The target is a C-type lysozyme inhibitor domain-containing protein from Robbsia andropogonis.

Target sequence: MRHGSNARDHHAAAKSLTVPQIQVWTQNTIRYQCDGRKSLTVHYSNAKNEQSFALLNVKDRDMLFVNVSAASGSKYVAGQYSWWTKGPQGTLRDDFAGDNGTDLLTNCKAQQ

Starting nanobody, numbered sequentially along the chain: EVQLVESGGGLVQAGGSLRLSCVASGITFDRIMMAWYRQPPGNERDWVATILLSVPSYADSVKGRFTVSRDNAKNTLYLQMNSLEPEDTATYYCWDFQDDIWGQGTLVTVSS

Predicted structure:
């Protein structure tokens, strides 16, 4: 008797994360122009439960950031990465790279 | 055409409070991001507070003393300023990201 069926026969497509318990009531997209002629598009969502999210690409991966408390400005985090804004300006960091973190995108300015 | 009109400035003693209003007129529906800035006499315009969708954020110097809010039904952005200090003396400006427009400013003078 062989167990050769499971890995090969269970070819399932990747599924999206769906969280129907969290209702989003406002969404919008802001494009940023950063140093080094780099750009970043951030999809902001505010949920009715008072959570806020930012969807953005980090190192060729779409990552969902969650708003957290900050002393100044507005900070969103996903794993080791942070997106930190003050008004129309933001900085994307890898907080765990090197000794004190590394800026991935700097001086990002919101564009209309 | 969108216009922003600030009001509520004036002379107040240190420790006092003021509430600034910024009324948006014209086609101003679904504003993504609005902010308060201030320009102290003889200085550059500094960021004070932002509301992005419904998430407020503050400069460190005003956090805990100032509260930004808005009433979308009235197209009005508010800045509640408590525990005012002489260093808060400035012309306060309302800014709208979507149309990249500024109001005329309202002067706040905090006497010692």
């Amino acid at each position: 008797m062989r167990h050769g069926s499971n890995a090969r026969d269970h070819h399932a497509a990747a599924k999206s994360l769906t969280v129907p318990q969290i209702q989003v009531w406002t969404q919008n997209t802001i494009r940023y122009q950063c140093d080094g002629r780099k750009s970043l598009t951030v999809h902001y969502s505010n949920a009715k439960n008072e959570q806020s999210f930012a969807l953005l690409n980090v190192k060729d991966r779409d990552m969902l950031f969650v708003n957290v408390s900050a002393a100044s400005g507005s900070k969103y985090v996903a794993g080791q990465y942070s997106w930190w804004t003050k008004g129309p300006q933001g900085t994307l960091r890898d907080d765990f790279a090197g000794d004190n973190g590394t800026d991935l995108l700097t001086n990002c300015k919101a564009q209309q | 055409e969108v216009q922003l009109v600030e009001s509520g400035g004036g002379l107040v003693q240190a420790g006092g409070s003021l509430r600034l209003s910024c009324v948006a007129s014209g086609i101003t529906f679904d504003r993504i991001m609005m902010a308060w800035y201030r320009q102290p006499p003889g200085n550059e315009r500094d960021w004070v507070a932002t509301i992005l969708l419904s998430v407020p954020s503050y400069a460190d110097s005003v956090k805990g003393r100032f509260t930004v809010s808005r009433d979308n039904a009235k197209n009005t952005l508010y800045l509640q300023m408590n525990s005012l200090e002489p260093e808060d003396t400035a012309t306060y400006y309302c800014w709208d990201f979507q149309d990249d427009i500024w109001g005329q400013g309202t002067l706040v003078t905090v006497s010692s």

All structures and binding outcomes here are computed rather than measured.

## Step 1: L52P

L52P puts proline in place of the binder's Leu52, a CDR2 residue that rests against target Tyr44. The variant ranks far worse than the starting design, which remains the incumbent, the best design so far. No reliable binding pose emerges. Proline may both shorten the hydrophobic reach and strain the backbone.

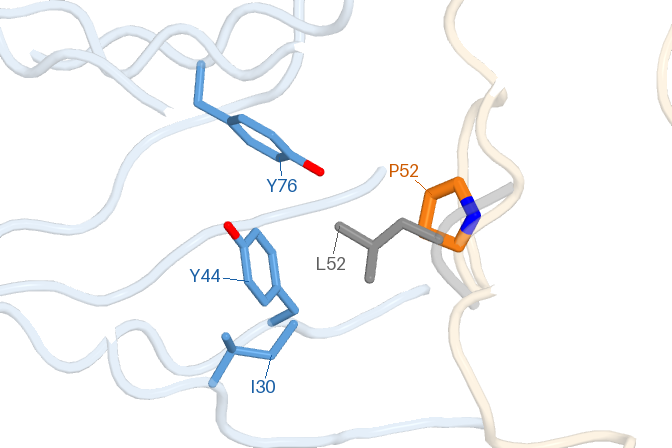
L52P overlaid on the earlier pose, with the old side chain in gray, the new one in orange and target Ile30, Tyr44 and Tyr76 in blue. Here and below, any dashes link polar atoms that lie close in one sampled model; only those that persist from model to model count as bonds in the text.

## Step 2: F97M

In CDR3, Phe97 lies against target Ala110, Gln111 and Gln112, and its backbone hydrogen-bonds to Gln112. F97M brings a large predicted loss. The binder cannot be placed with confidence, perhaps because flexible methionine is a poor substitute for a flat, rigid ring.

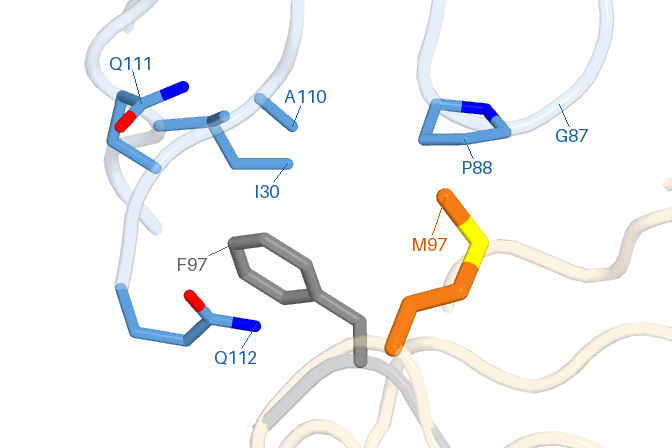
F97M overlaid on the earlier pose, near target Ile30, Ala110, Gln111 and Gln112.

## Step 3: L53F

L53F introduces an aromatic ring where CDR2's Leu53 touches target Asn28 and Asn46. This design is predicted to bind far more weakly, and its pose is uncertain. The ring may be too bulky to fit against these target strands.

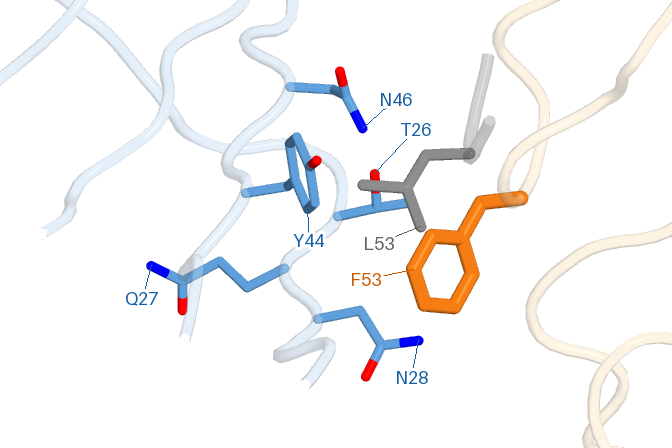
L53F beside target Thr26, Gln27, Asn28, Tyr44 and Asn46.

## Step 4: L52I

L52I exchanges the binder leucine on target Tyr44 for its isomer. The ranking is essentially unchanged, and the incumbent stays.

Ile52 keeps target Tyr44 and also reaches Ile30. Binder Leu53 picks up target Ser45, while binder Ser57 and Asp60 hydrogen-bond to the target's Gly87 backbone and Ser72, respectively. However, binder Trp47 and Tyr58 lose target Gly73, and binder Trp95 leaves target Pro88. These shifts plausibly cancel out.

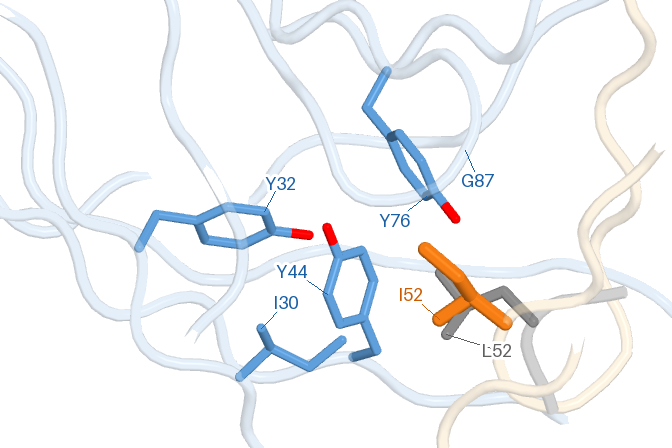
L52I among target Ile30, Tyr32, Tyr44, Tyr76 and Gly87.

## Step 5: S57N

Ser57 of CDR2 sits against target Gly73 and Ser74. With S57N the design ranks worse and has no dependable pose. Glycine lets a partner come close to the target backbone, so there may be little room for a larger amide.

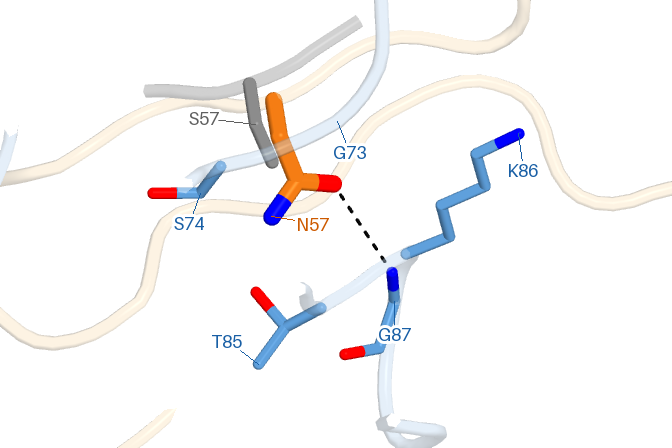
S57N near target Gly73, Ser74, Thr85, Lys86 and Gly87.

## Step 6: Y58K

Y58K replaces CDR2's Tyr58, whose backbone hydrogen-bonds to that of target Gly73. The result is a predicted loss. Lys58 preserves the bond, but binder Trp47 loses target Gly73, and binder Lys63 no longer bonds to the backbone of target Ala70. Tyrosine may help position the neighboring framework.

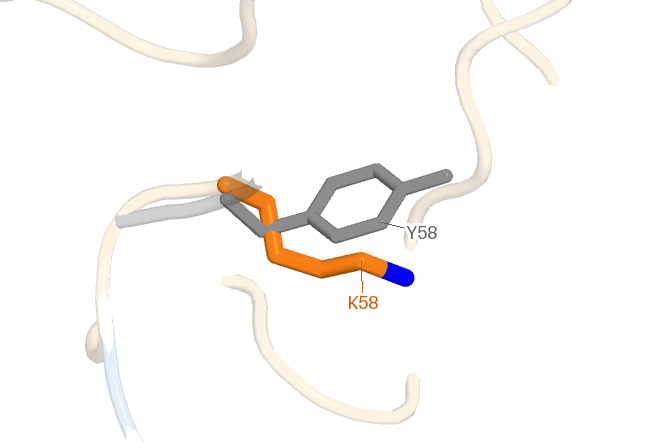
Y58K, with no target residue close enough to be drawn.

## Step 7: S57D

S57D places a negative charge where the binder's serine meets target Gly73 and Ser74. Predicted binding is far weaker, with no trustworthy pose. Aspartate is about the size of asparagine, so the larger loss may reflect the added cost of burying a charge in a tight space.

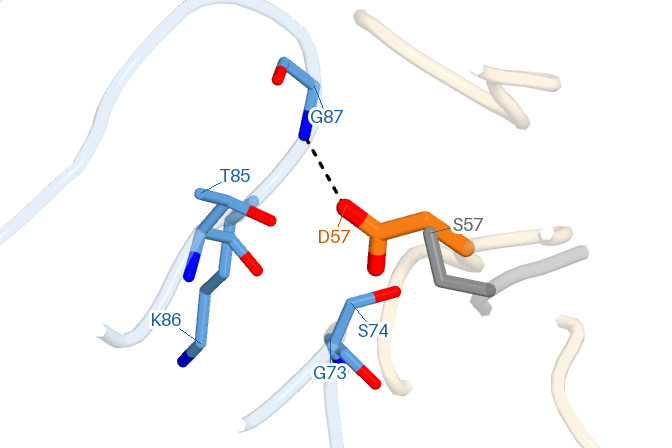
S57D near target Gly73, Ser74, Thr85, Lys86 and Gly87.

## Step 8: F97L

F97L removes the CDR3 ring that covers target Ala110, Gln111 and Gln112. It ranks worse than the incumbent. Leu97 retains Ala110 and Gln111 but loses both the packing and the backbone hydrogen bond with Gln112, suggesting that leucine is too small to span this patch. Elsewhere, binder Leu52 gains target Ile30, and target Asn46 trades its bond with binder Ser54 for contact with Val55.

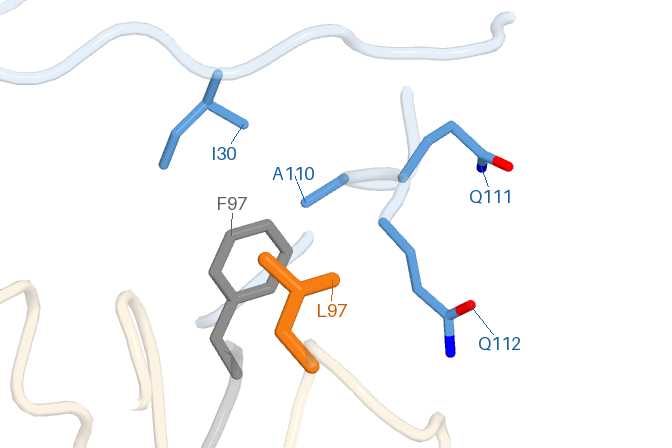
F97L with target Ile30, Ala110, Gln111 and Gln112.

## Step 9: Q98N

Q98N shortens CDR3's Gln98, which only grazes target Gln112. The variant ranks better and becomes the incumbent. Asn98 is just as marginal a contact. Over in CDR2, Val55 now touches target Asn46, while binder Ser54 loses its hydrogen bond to that residue. The contacts do not clearly explain the predicted gain.

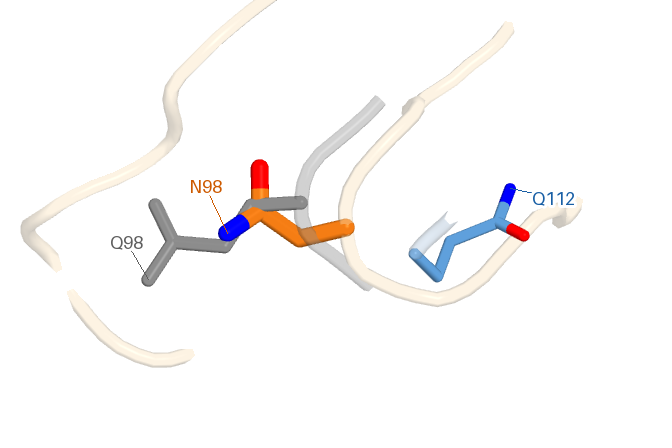
Q98N beside target Gln112.

## Step 10: Y58W

On the Q98N incumbent, Y58W enlarges the binder residue that pairs its backbone with target Gly73. The design is predicted to bind more weakly. The backbone bond survives, so the contacts leave the loss unexplained. As with lysine, keeping that bond is not enough to match tyrosine.

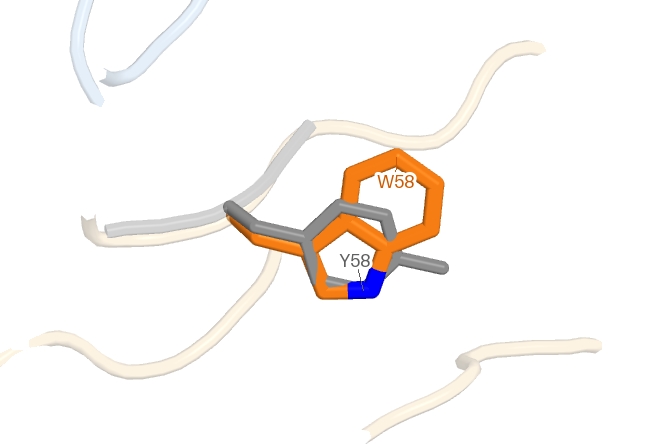
Y58W, with no target residue near enough to show.

## Step 11: D100H

Asp100 in CDR3 makes only a glancing contact with target Gln112. The D100H replacement ranks worse. The binder adopts a different pose, in which His100 has no consistent partner on the target. Aspartate may help hold CDR3 in shape despite its slight direct contact.

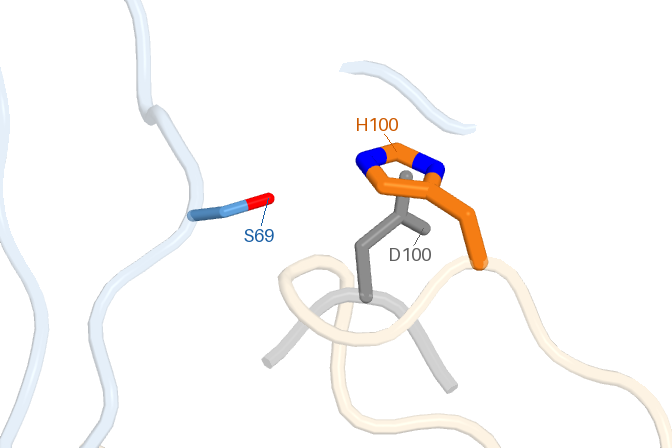
D100H near target Ser69, with the old binder overlaid on the new pose.

## Step 12: W95L

W95L shrinks Trp95, the CDR3 residue lying against target Pro88. A large predicted loss follows, and the complex has no well-defined arrangement. Aromatic faces pack well against proline rings, and leucine probably cannot supply that surface. Tryptophan may also support the binder's own fold.

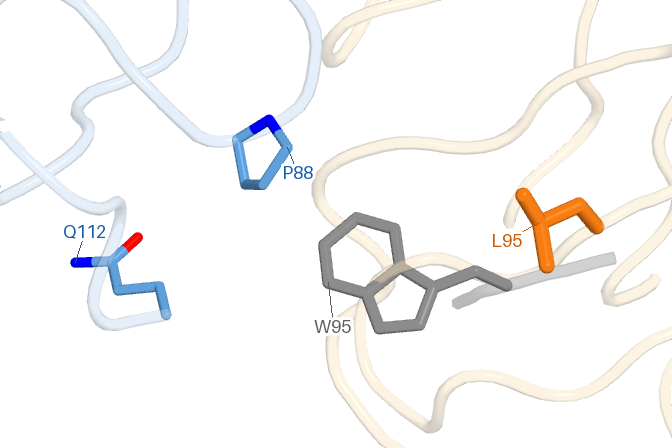
W95L with target Pro88 and Gln112.

## Step 13: L53Y

In the incumbent, Leu53 runs along target Thr26, Gln27 and Asn28. L53Y ranks far worse, leaving the binding mode unresolved. Tyrosine's hydroxyl offers no rescue, which supports the idea that a ring fits poorly here even beside polar target residues.

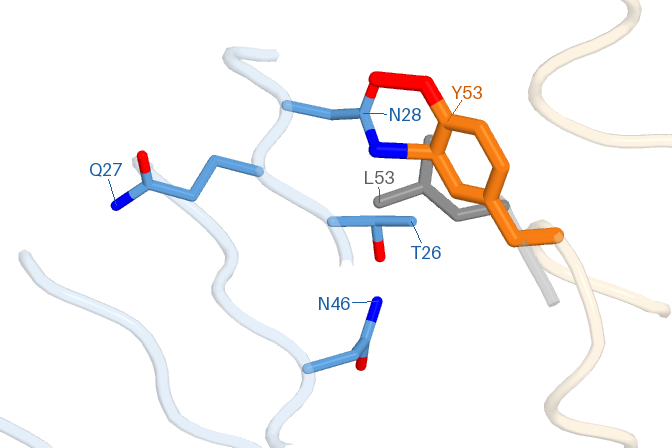
L53Y beside target Thr26, Gln27, Asn28 and Asn46.

## Step 14: V55T

V55T swaps a methyl group for a hydroxyl on CDR2's Val55, which touches target Asn46. The design is predicted to bind far more tightly, and V55T/Q98N becomes the incumbent.

Thr55 hydrogen-bonds to target Asn46 and Ser52. Binder Ser54 also recovers its bond to Asn46, and binder Leu53 gains contact with target Tyr44 and Asn46. Threonine keeps valine's branched shape, so it probably satisfies these polar groups without needing more room.

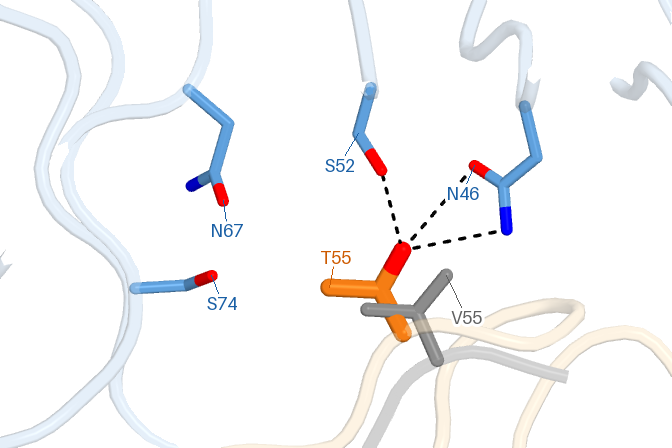
V55T among target Asn46, Ser52, Asn67 and Ser74.

## Step 15: F97L

F97L is now made on V55T/Q98N, where Phe97 touches target Ile30 as well as Ala110, Gln111 and Gln112, and retains its backbone bond to Gln112. The predicted loss is large. Leu97 holds only Ala110 and Gln111, and binder Asp100 also loses target Gln112, although binder Leu53 gains target Asn28. The ring's breadth again seems necessary to cover this patch.

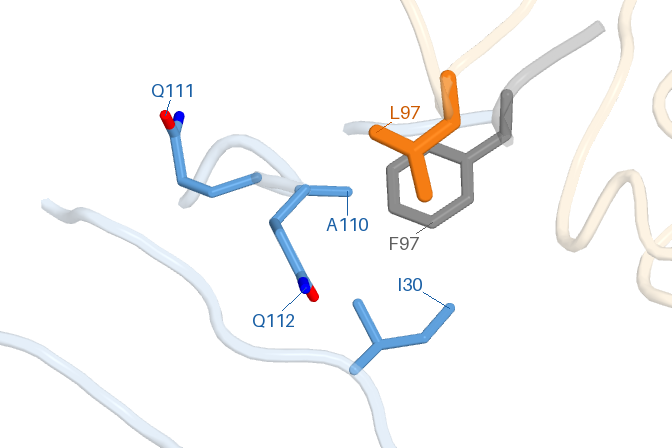
F97L beside target Ile30, Ala110, Gln111 and Gln112.

## Step 16: L53H

L53H puts a polar ring where binder Leu53 now meets target Thr26, Gln27, Tyr44 and Asn46. The variant ranks far worse and yields no convincing pose. Histidine fares like phenylalanine and tyrosine despite their differing polarity, which points to ring shape as the likely problem.

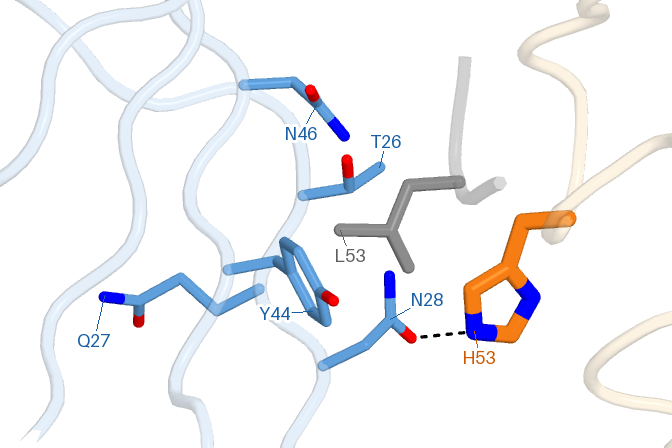
L53H with target Thr26, Gln27, Asn28, Tyr44 and Asn46.

## Step 17: S54L

S54L substitutes a hydrophobic side chain for CDR2's Ser54, a hydrogen-bond partner of target Asn46. It gives a predicted gain, making S54L/V55T/Q98N the incumbent.

Leu54 lies against target Trp25, Thr26 and Asn46 and bonds to Asn46 through its backbone, which requires no hydroxyl. Binder Leu53 gives up its own contact with Asn46. The added nonpolar packing, particularly against the tryptophan, probably outweighs that loss.

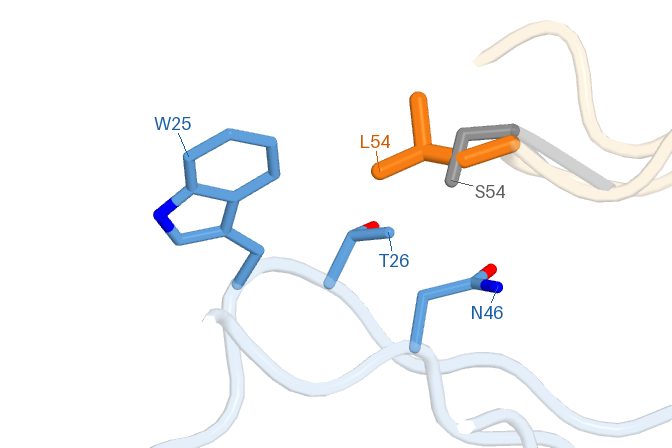
S54L beside target Trp25, Thr26 and Asn46.

## Step 18: L53G

L53G removes the binder side chain that spans target Thr26, Gln27, Asn28 and Tyr44. Binding is predicted to be far weaker, so the incumbent stands. Gly53 merely brushes Asn28. Binder Leu54 loses its packing and backbone bond with target Asn46, and binder Ser57 leaves target Ser74, while binder Leu52 gains target Ile30. Glycine likely leaves a gap and loosens CDR2.

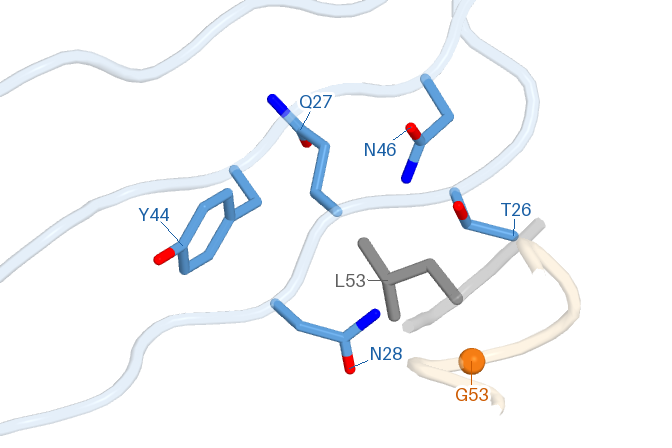
L53G near target Thr26, Gln27, Asn28, Tyr44 and Asn46.

## The final design

The best design overall is S54L/V55T/Q98N. It ranks far better than the starting nanobody, and its interface is predicted with confidence.

Final sequence: EVQLVESGGGLVQAGGSLRLSCVASGITFDRIMMAWYRQPPGNERDWVATILLLTPSYADSVKGRFTVSRDNAKNTLYLQMNSLEPEDTATYYCWDFNDDIWGQGTLVTVSS

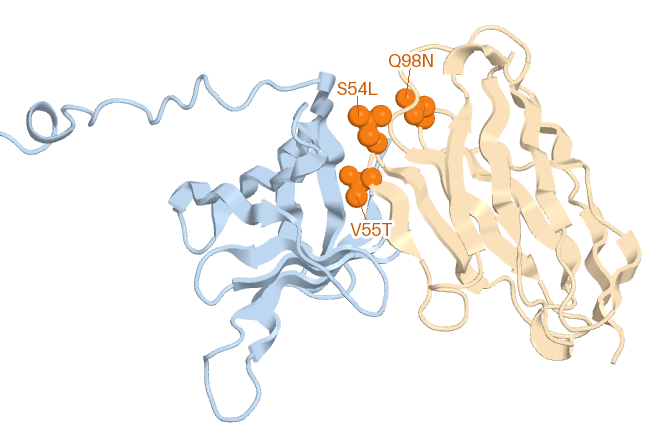
The whole final complex, with the target in pale blue, the binder in pale orange and the S54L/V55T/Q98N side chains as orange spheres.

## What the predictions favor

The predictions favor a CDR2 that combines aliphatic packing with small polar side chains. Binder position 52 takes leucine or isoleucine against target Tyr44, and position 53 prefers leucine along target Thr26 to Asn28. Leucine at 54 extends the packing to target Trp25. Threonine at 55, which gives the largest single predicted gain, bonds to target Asn46 and Ser52. Beside target Gly73, the binder does best with a small, neutral Ser57 and with Tyr58.

In CDR3, broad aromatic side chains are favored: Trp95 on target Pro88, and Phe97 across target Ile30 and Ala110 to Gln112. The binder's Asn98 and Asp100 are preferred for less clear reasons. Binder Ile32, Met33, Trp47, Thr50, Asp60 and Lys63 also contact the target in the final model, but no replacement tests them.

The predictions argue against proline at binder position 52, rings or glycine at 53, asparagine or aspartate at 57, lysine or tryptophan at 58, histidine at 100, and smaller nonaromatic side chains at 95 and 97.